User: The target is a quercetin dioxygenase-like cupin family protein from Actinomycetes: MTDRMSPLDLRTAVGELMARAAAAGGRASRVVHAAPDHGFTQLLLALVADRELSDHENPGEALLHILSGRVRLTAGVDEWELLADQHLVIPRRRHRLLALEDSTVLLTIVKGRS
The starting nanobody is: QVQLQESGGGLVQPGGSLRLSCAASGFTLRRYNIYWVRQAPEKGLEWVSTISGRRGEEYYADSVKGRFTVSRDNAKNTLYLQMNSLKPEDAAQYYCAKVGSSRSSSYFQYRGQGTQVTVSS

Folding the sequences together gives this model.
Amino acid sequence: MTDRMSPLDLRTAVGELMARAAAAGGRASRVVHAAPDHGFTQLLLALVADRELSDHENPGEALLHILSGRVRLTAGVDEWELLADQHLVIPRRRHRLLALEDSTVLLTIVKGRS
Amino acid sequence: QVQLQESGGGLVQPGGSLRLSCAASGFTLRRYNIYWVRQAPEKGLEWVSTISGRRGEEYYADSVKGRFTVSRDNAKNTLYLQMNSLKPEDAAQYYCAKVGSSRSSSYFQYRGQGTQVTVSS
Repeated sequence: MTDRMSPLDLRTAVGELMARAAAAGGRASRVVHAAPDHGFTQLLLALVADRELSDHENPGEALLHILSGRVRLTAGVDEWELLADQHLVIPRRRHRLLALEDSTVLLTIVKGRS
Repeated sequence: QVQLQESGGGLVQPGGSLRLSCAASGFTLRRYNIYWVRQAPEKGLEWVSTISGRRGEEYYADSVKGRFTVSRDNAKNTLYLQMNSLKPEDAAQYYCAKVGSSRSSSYFQYRGQGTQVTVSS
């Protein structure tokens, strides 16, 4: 037997996570990849319309890929409006993410080596 | 008034087909994600399928993938769920649902009364 990771169907995962967010709380997340011996974390985040992640800062370089919906990223006075299939390198400072529609995004965080 | 009304349920044999309809009023379907969910007796709500608003992208639970197809007719403001190769585990009350902008935390805020699908020989 092999200890090999199975492919994740992101389209199915997006649908499931969106439904979970819609069913309760307005947001849901799922770790796609993270382990102590890896240098990065990936998670799916679903937000129903008008929900947001409040001001925060990532612990390293972060990438935001919009899988479904429409979001607005705000950092200070700067704003970016992102649609499905768009990608942004997140600025390394405090930011907020607002769902303008029911949205699911893939967030990849690459931790710096200490 | 945001209103959703499901119809098209019924009794079918295993392997049979049904087409559910979800008529919407008070809002435009193509502006919102619309969710098909179902509830079997003594079970919680189970997500079945979603059609996204702007792009019309279709999402399916693994349990129905390849057997169910969601679609919508924007002119009639109506959503459909074509259910093929039905199995006993598909028997449930089916709802179409829209999430409201309220901070309600426990369920899909807008949905109809549902339509019953029964699968038995």
Where do they meet?

Reply: The site spans the target's helix from R11 to A23, the following loop, and nearby residues including V48, D50, R51, D85 and D102. Numbering is sequential along each chain, not an antibody scheme. Every structure and outcome here comes from computation rather than experiment.

User: How does N33T in CDR1 fare? Binder N33 rests against target D102.

Reply: It ranks worse than the start. The model cannot place this variant with confidence, so contacts offer no explanation.

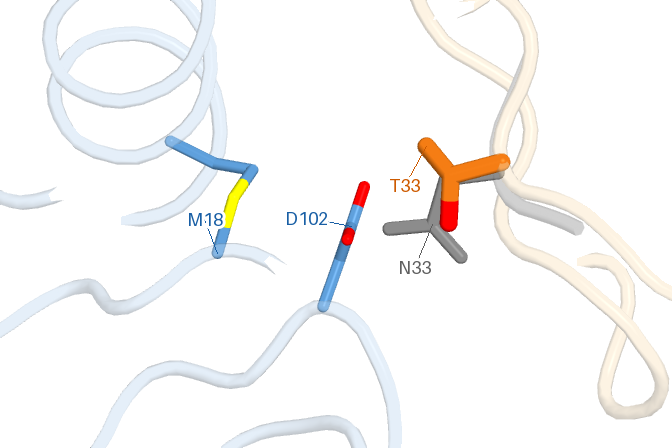
N33T beside target M18 and D102, with the old side chain gray, the new one orange and target residues blue. The close-ups each come from a single predicted structure, whose polar contacts are dashed; the text goes by what most predictions agree on, which may be fewer bonds.

User: What about R103P in CDR3? Binder R103 touches target R51, putting two positive charges together.

Reply: This is a poorer predicted binder than the start, with no dependable pose. Proline removes the charge, but may restrict the loop unfavorably.

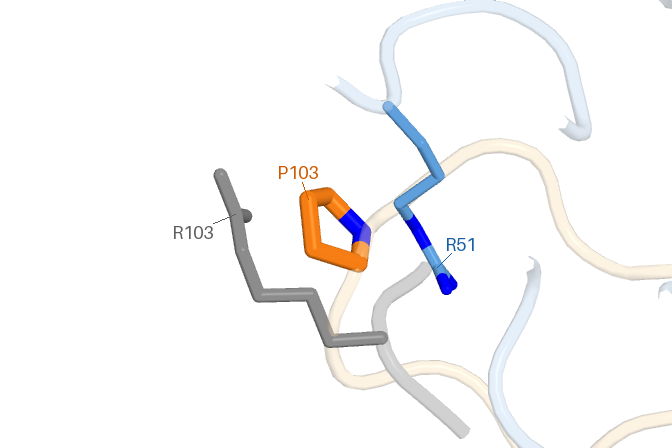
R103P with target R51.

User: Binder F108 lies against target A22 and A23. What does F108N do?

Reply: The ranking hardly moves, and the start remains the running best. Asparagine makes no consistent target contact, suggesting that the ring contributes little here.

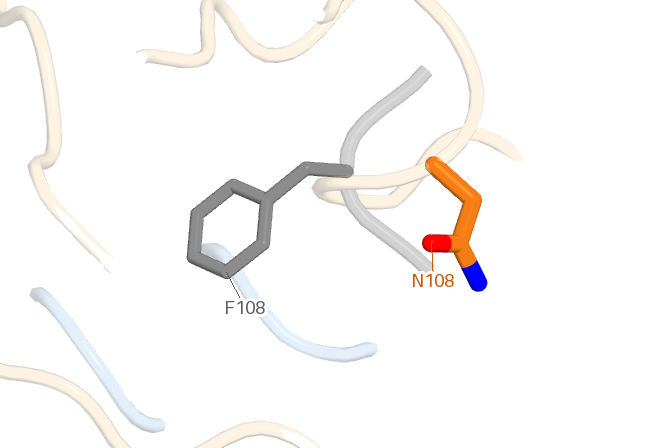
F108N, with the old binder laid onto the new pose.

User: The next trial pairs E58T with V99T. Binder E58 hydrogen-bonds through its backbone to target R11, while V99 touches target A22 and V48.

Reply: The pair ranks far better and becomes the running best, so both mutations carry forward. T58 keeps the backbone bond. T99 keeps valine's contacts and adds a hydrogen bond to target D102. Threonine is about valine's size but offers the carboxylate a hydroxyl, a plausible source of the gain, though this trial cannot separate the two mutations.

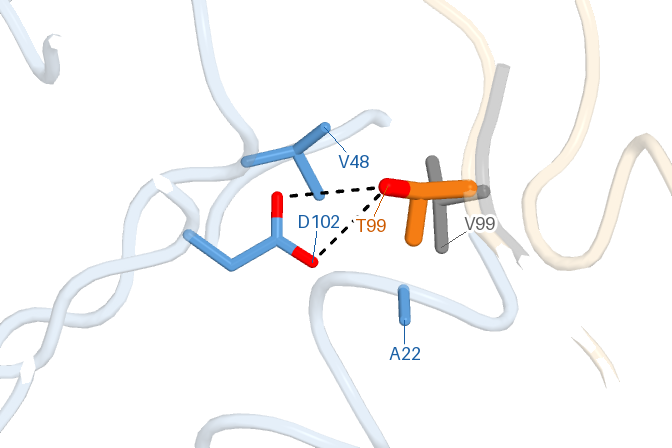
V99T with target A22, V48 and D102.

User: Binder S101 in CDR3 only grazes target D50. What happens with S101K?

Reply: It is predicted to strengthen binding, and joins E58T and V99T in the running best. K101 forms a salt bridge with D50, so lysine's reach and positive charge probably help. Elsewhere, binder Y35 and T99 lose contact with target A22, and binder D62 no longer sits near the like-charged target E16.

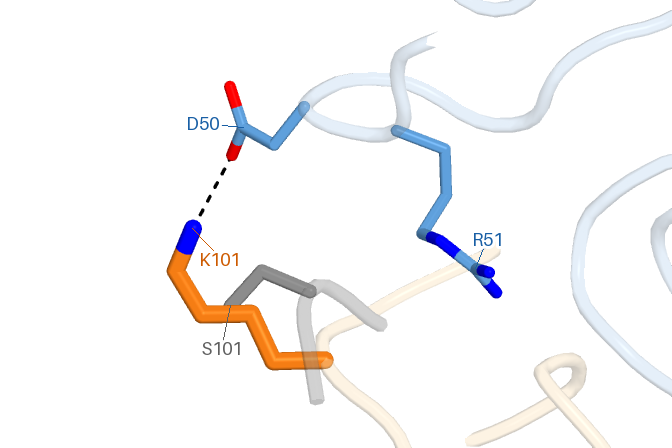
S101K with target D50 and R51.

User: And T99V with S106Y? Binder T99 touches target V48 and hydrogen-bonds to D102; S106 brushes target A22 and A23.

Reply: By the score, this is far inferior to the running best. V99 touches A22 and V48 but cannot bond to D102. Y106 only skims target A22 and A24, and binder Y107 loses its packing against target R51. The missing hydroxyl at 99 is a likely cause, but the bulky tyrosine could contribute.

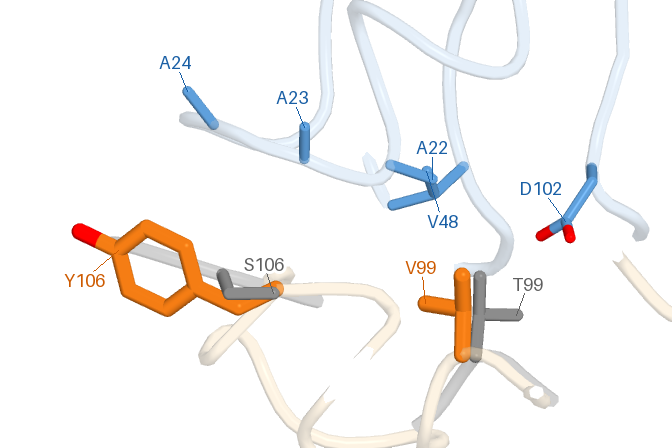
T99V and S106Y with target A22, A23, A24, V48 and D102.

User: Consider S52T with S105G. Binder S52 lightly contacts target S68, and S105 shares a backbone hydrogen bond with target G25.

Reply: They rank about level with the running best and are not kept. Both contacts persist, as makes sense for a bond between backbones, which needs no side chain.

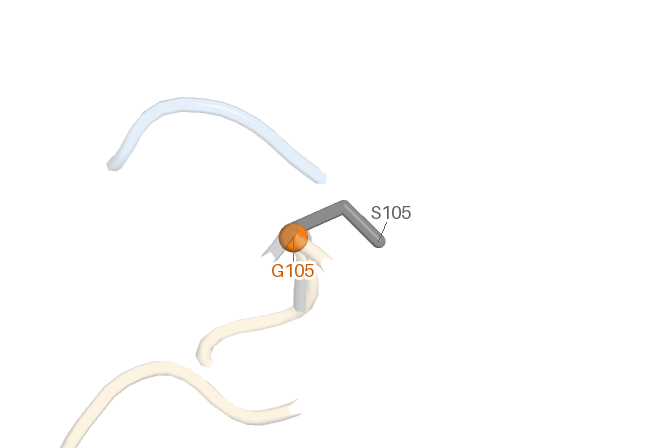
S105G in close-up.

User: What of E57T? Binder E57 forms a salt bridge with target R11, but also sits near the negative target D85.

Reply: Predicted binding is essentially unchanged, and E57 stays. T57 scarcely reaches R11. Losing an attraction and a repulsion together may roughly cancel out.

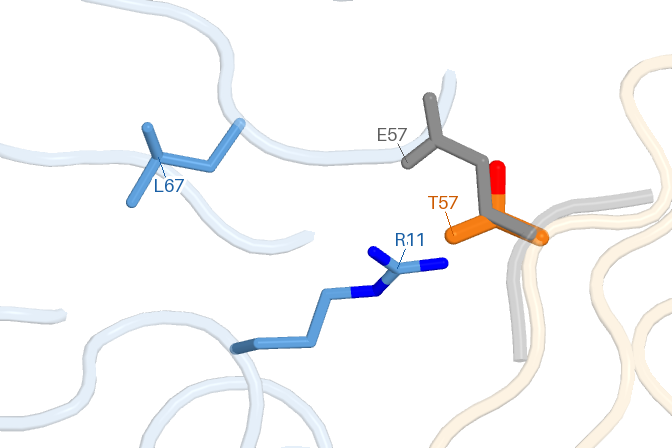
E57T with target R11 and L67.

User: How about S105N, at the residue bonded to target G25?

Reply: It ranks about the same and is not adopted. The backbone bond survives, as with glycine, suggesting that serine itself is not required.

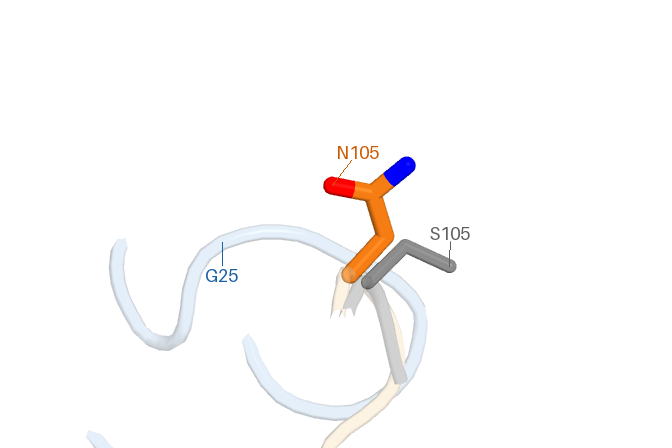
S105N with target G25.

User: Now take R55Y with S105D. Binder R55 in CDR2 lies against target A84 and forms a salt bridge with D85, while S105 has its bond to target G25.

Reply: The model finds this variant less likely to bind than the running best. Y55 merely grazes target L83, and D105 target A23 and A24. The salt bridge and the G25 bond are gone, as is binder T58's backbone bond to target R11. Either mutation could be responsible.

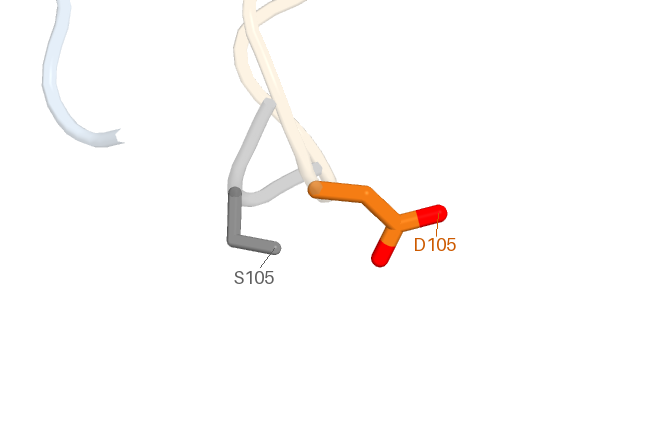
S105D in close-up.

User: What comes of Y35T with K101N? Binder Y35 touches target M18 and hydrogen-bonds to D102; K101 pairs with target D50.

Reply: They rank far worse, and no reliable pose emerges. Threonine lacks tyrosine's reach and asparagine lacks lysine's charge, so two anchors may be lost at once.

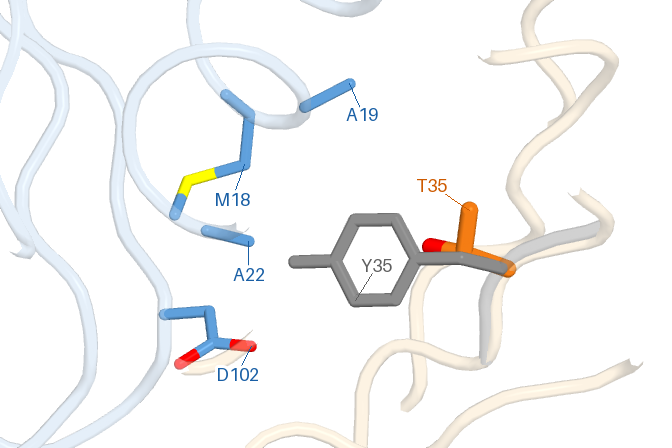
Y35T laid onto the earlier design's pose, with target M18, A19, A22 and D102.

User: Another trial combines Y59F and T99L. Binder Y59 lies along target R11, V14 and G15, and T99 contacts target V48 and D102.

Reply: The combination is predicted to weaken binding greatly. F59 retains R11 and V14. L99 touches target A22 and V48 but makes no hydrogen bond to D102, which also loses contact with binder N33. A larger, nonpolar residue may suit that acid poorly, though this trial alone cannot assign the loss.

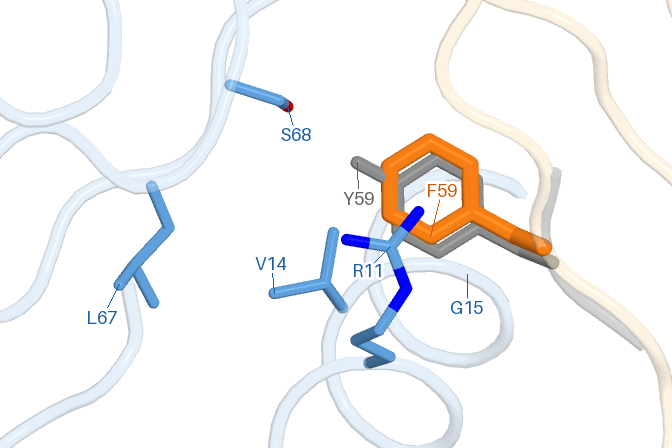
Y59F with target R11, V14, G15, L67 and S68.

User: And N33T with T99V? Both old residues contact target D102, T99 with a hydrogen bond.

Reply: The result is a far poorer predicted binder than the running best. T33 still touches D102, while V99 meets target A22 and V48 without the bond. This again fits a role for the hydroxyl at 99, but N33T alone hurts the starting design and may share the blame.

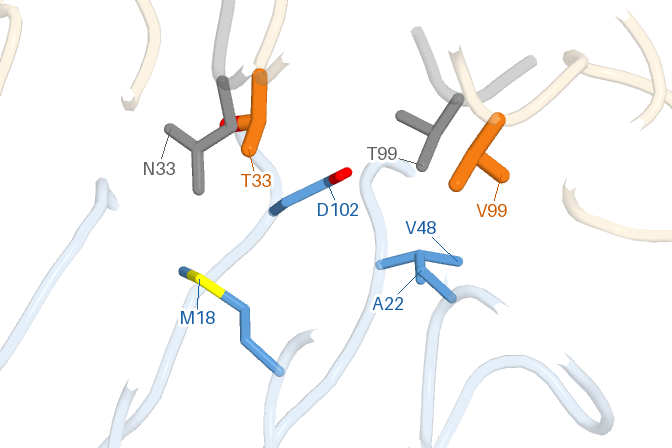
T99V and N33T with target M18, A22, V48 and D102.

User: How do Y35R and S106M fare? Binder Y35 meets target M18 and D102, and S106 skims target A22 and A23.

Reply: They rank far worse, and the binder's placement is uncertain. Arginine could in principle pair with D102, but may not replace the ring against M18. Methionine's share is unknown.

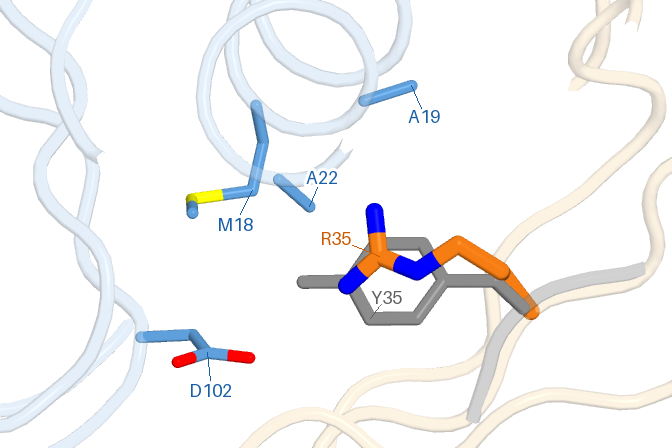
Y35R laid onto the earlier design's pose, with target M18, A19, A22 and D102.

User: What does R55I do alone, where arginine contacts target A84 and D85?

Reply: It is inferior by the score. I55 finds no lasting target contact, and binder N33 loses touch with target D102. Neither isoleucine nor tyrosine can form the D85 salt bridge, which probably explains the preference for arginine.

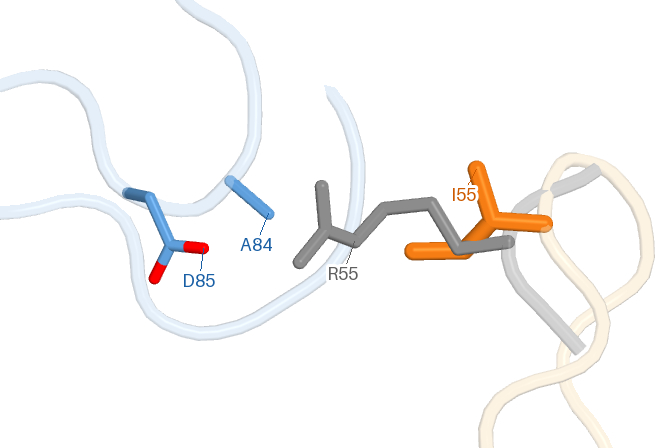
R55I with target A84 and D85.

User: What about N33R with Y59K? Binder N33 touches target D102, and Y59 covers target R11, V14 and G15.

Reply: By the model, this variant is far less likely to bind, and it has no trustworthy pose. Arginine might crowd the space around D102, or lysine might repel R11, but there are no contacts to confirm either.

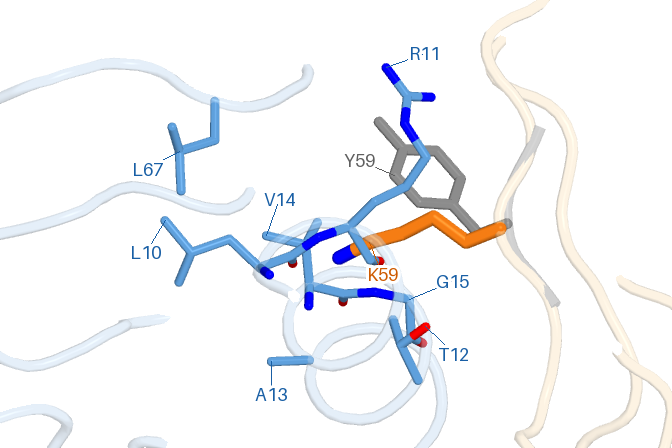
Y59K laid onto the earlier design's pose, with target L10 through G15 and L67.

User: And Y59F alone, against that same stretch of target helix?

Reply: It roughly ties with the running best and is not kept. F59 still covers R11, V14 and G15, so the ring appears sufficient without its hydroxyl. That points to T99L as the main problem in their earlier pairing.

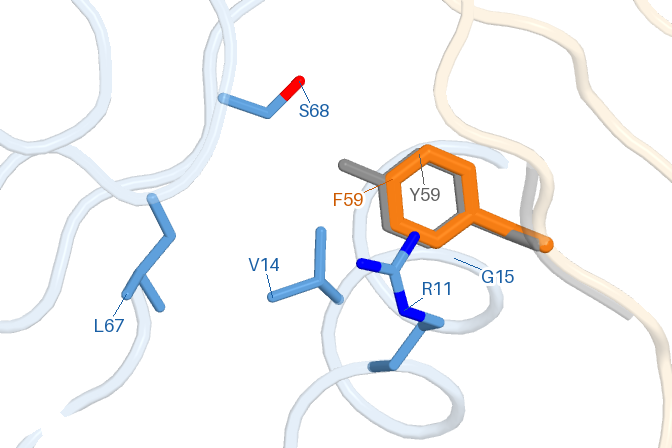
Y59F with target R11, V14, G15, L67 and S68.

User: Which design is best overall?

Reply: The one carrying E58T, V99T and S101K ranks far better than the start, with a moderately confident predicted interface: QVQLQESGGGLVQPGGSLRLSCAASGFTLRRYNIYWVRQAPEKGLEWVSTISGRRGETYYADSVKGRFTVSRDNAKNTLYLQMNSLKPEDAAQYYCAKTGKSRSSSYFQYRGQGTQVTVSS

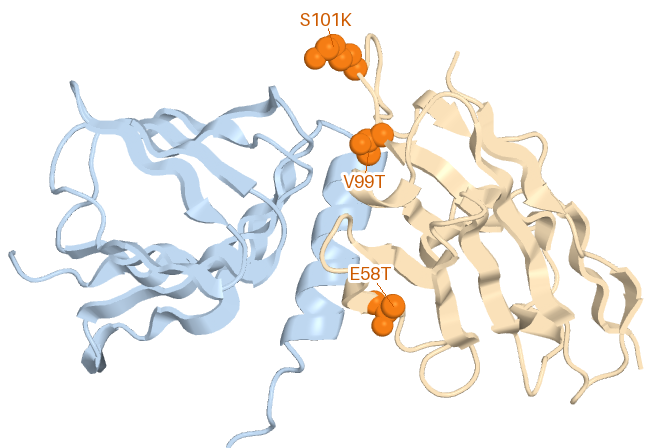
The whole final complex, target pale blue and binder pale orange, with side chains that differ from the start as orange spheres.

User: What does this target want from a binder?

Reply: The predictions favor a matched partner for each of three target acids: a small hydrogen-bond donor, binder T99, for D102, and long positive side chains, binder K101 and R55, for D50 and D85 respectively. They also favor keeping binder N33 and Y35 around D102, although Y35 is only ever changed alongside another residue.

Along the target helix, they favor an aromatic ring at binder position 59, either tyrosine or phenylalanine. Binder W47 also lies on that helix, K65 pairs with target D9, and Y107 spreads over target A22, G25, G26, V48 and R51, but no trial tests those three.

Binder positions 52, 57, 105 and 108 tolerate some substitutions without gain. The predictions argue against proline at 103, threonine at 33, uncharged replacements at 55 and, most consistently, a purely nonpolar side chain at 99.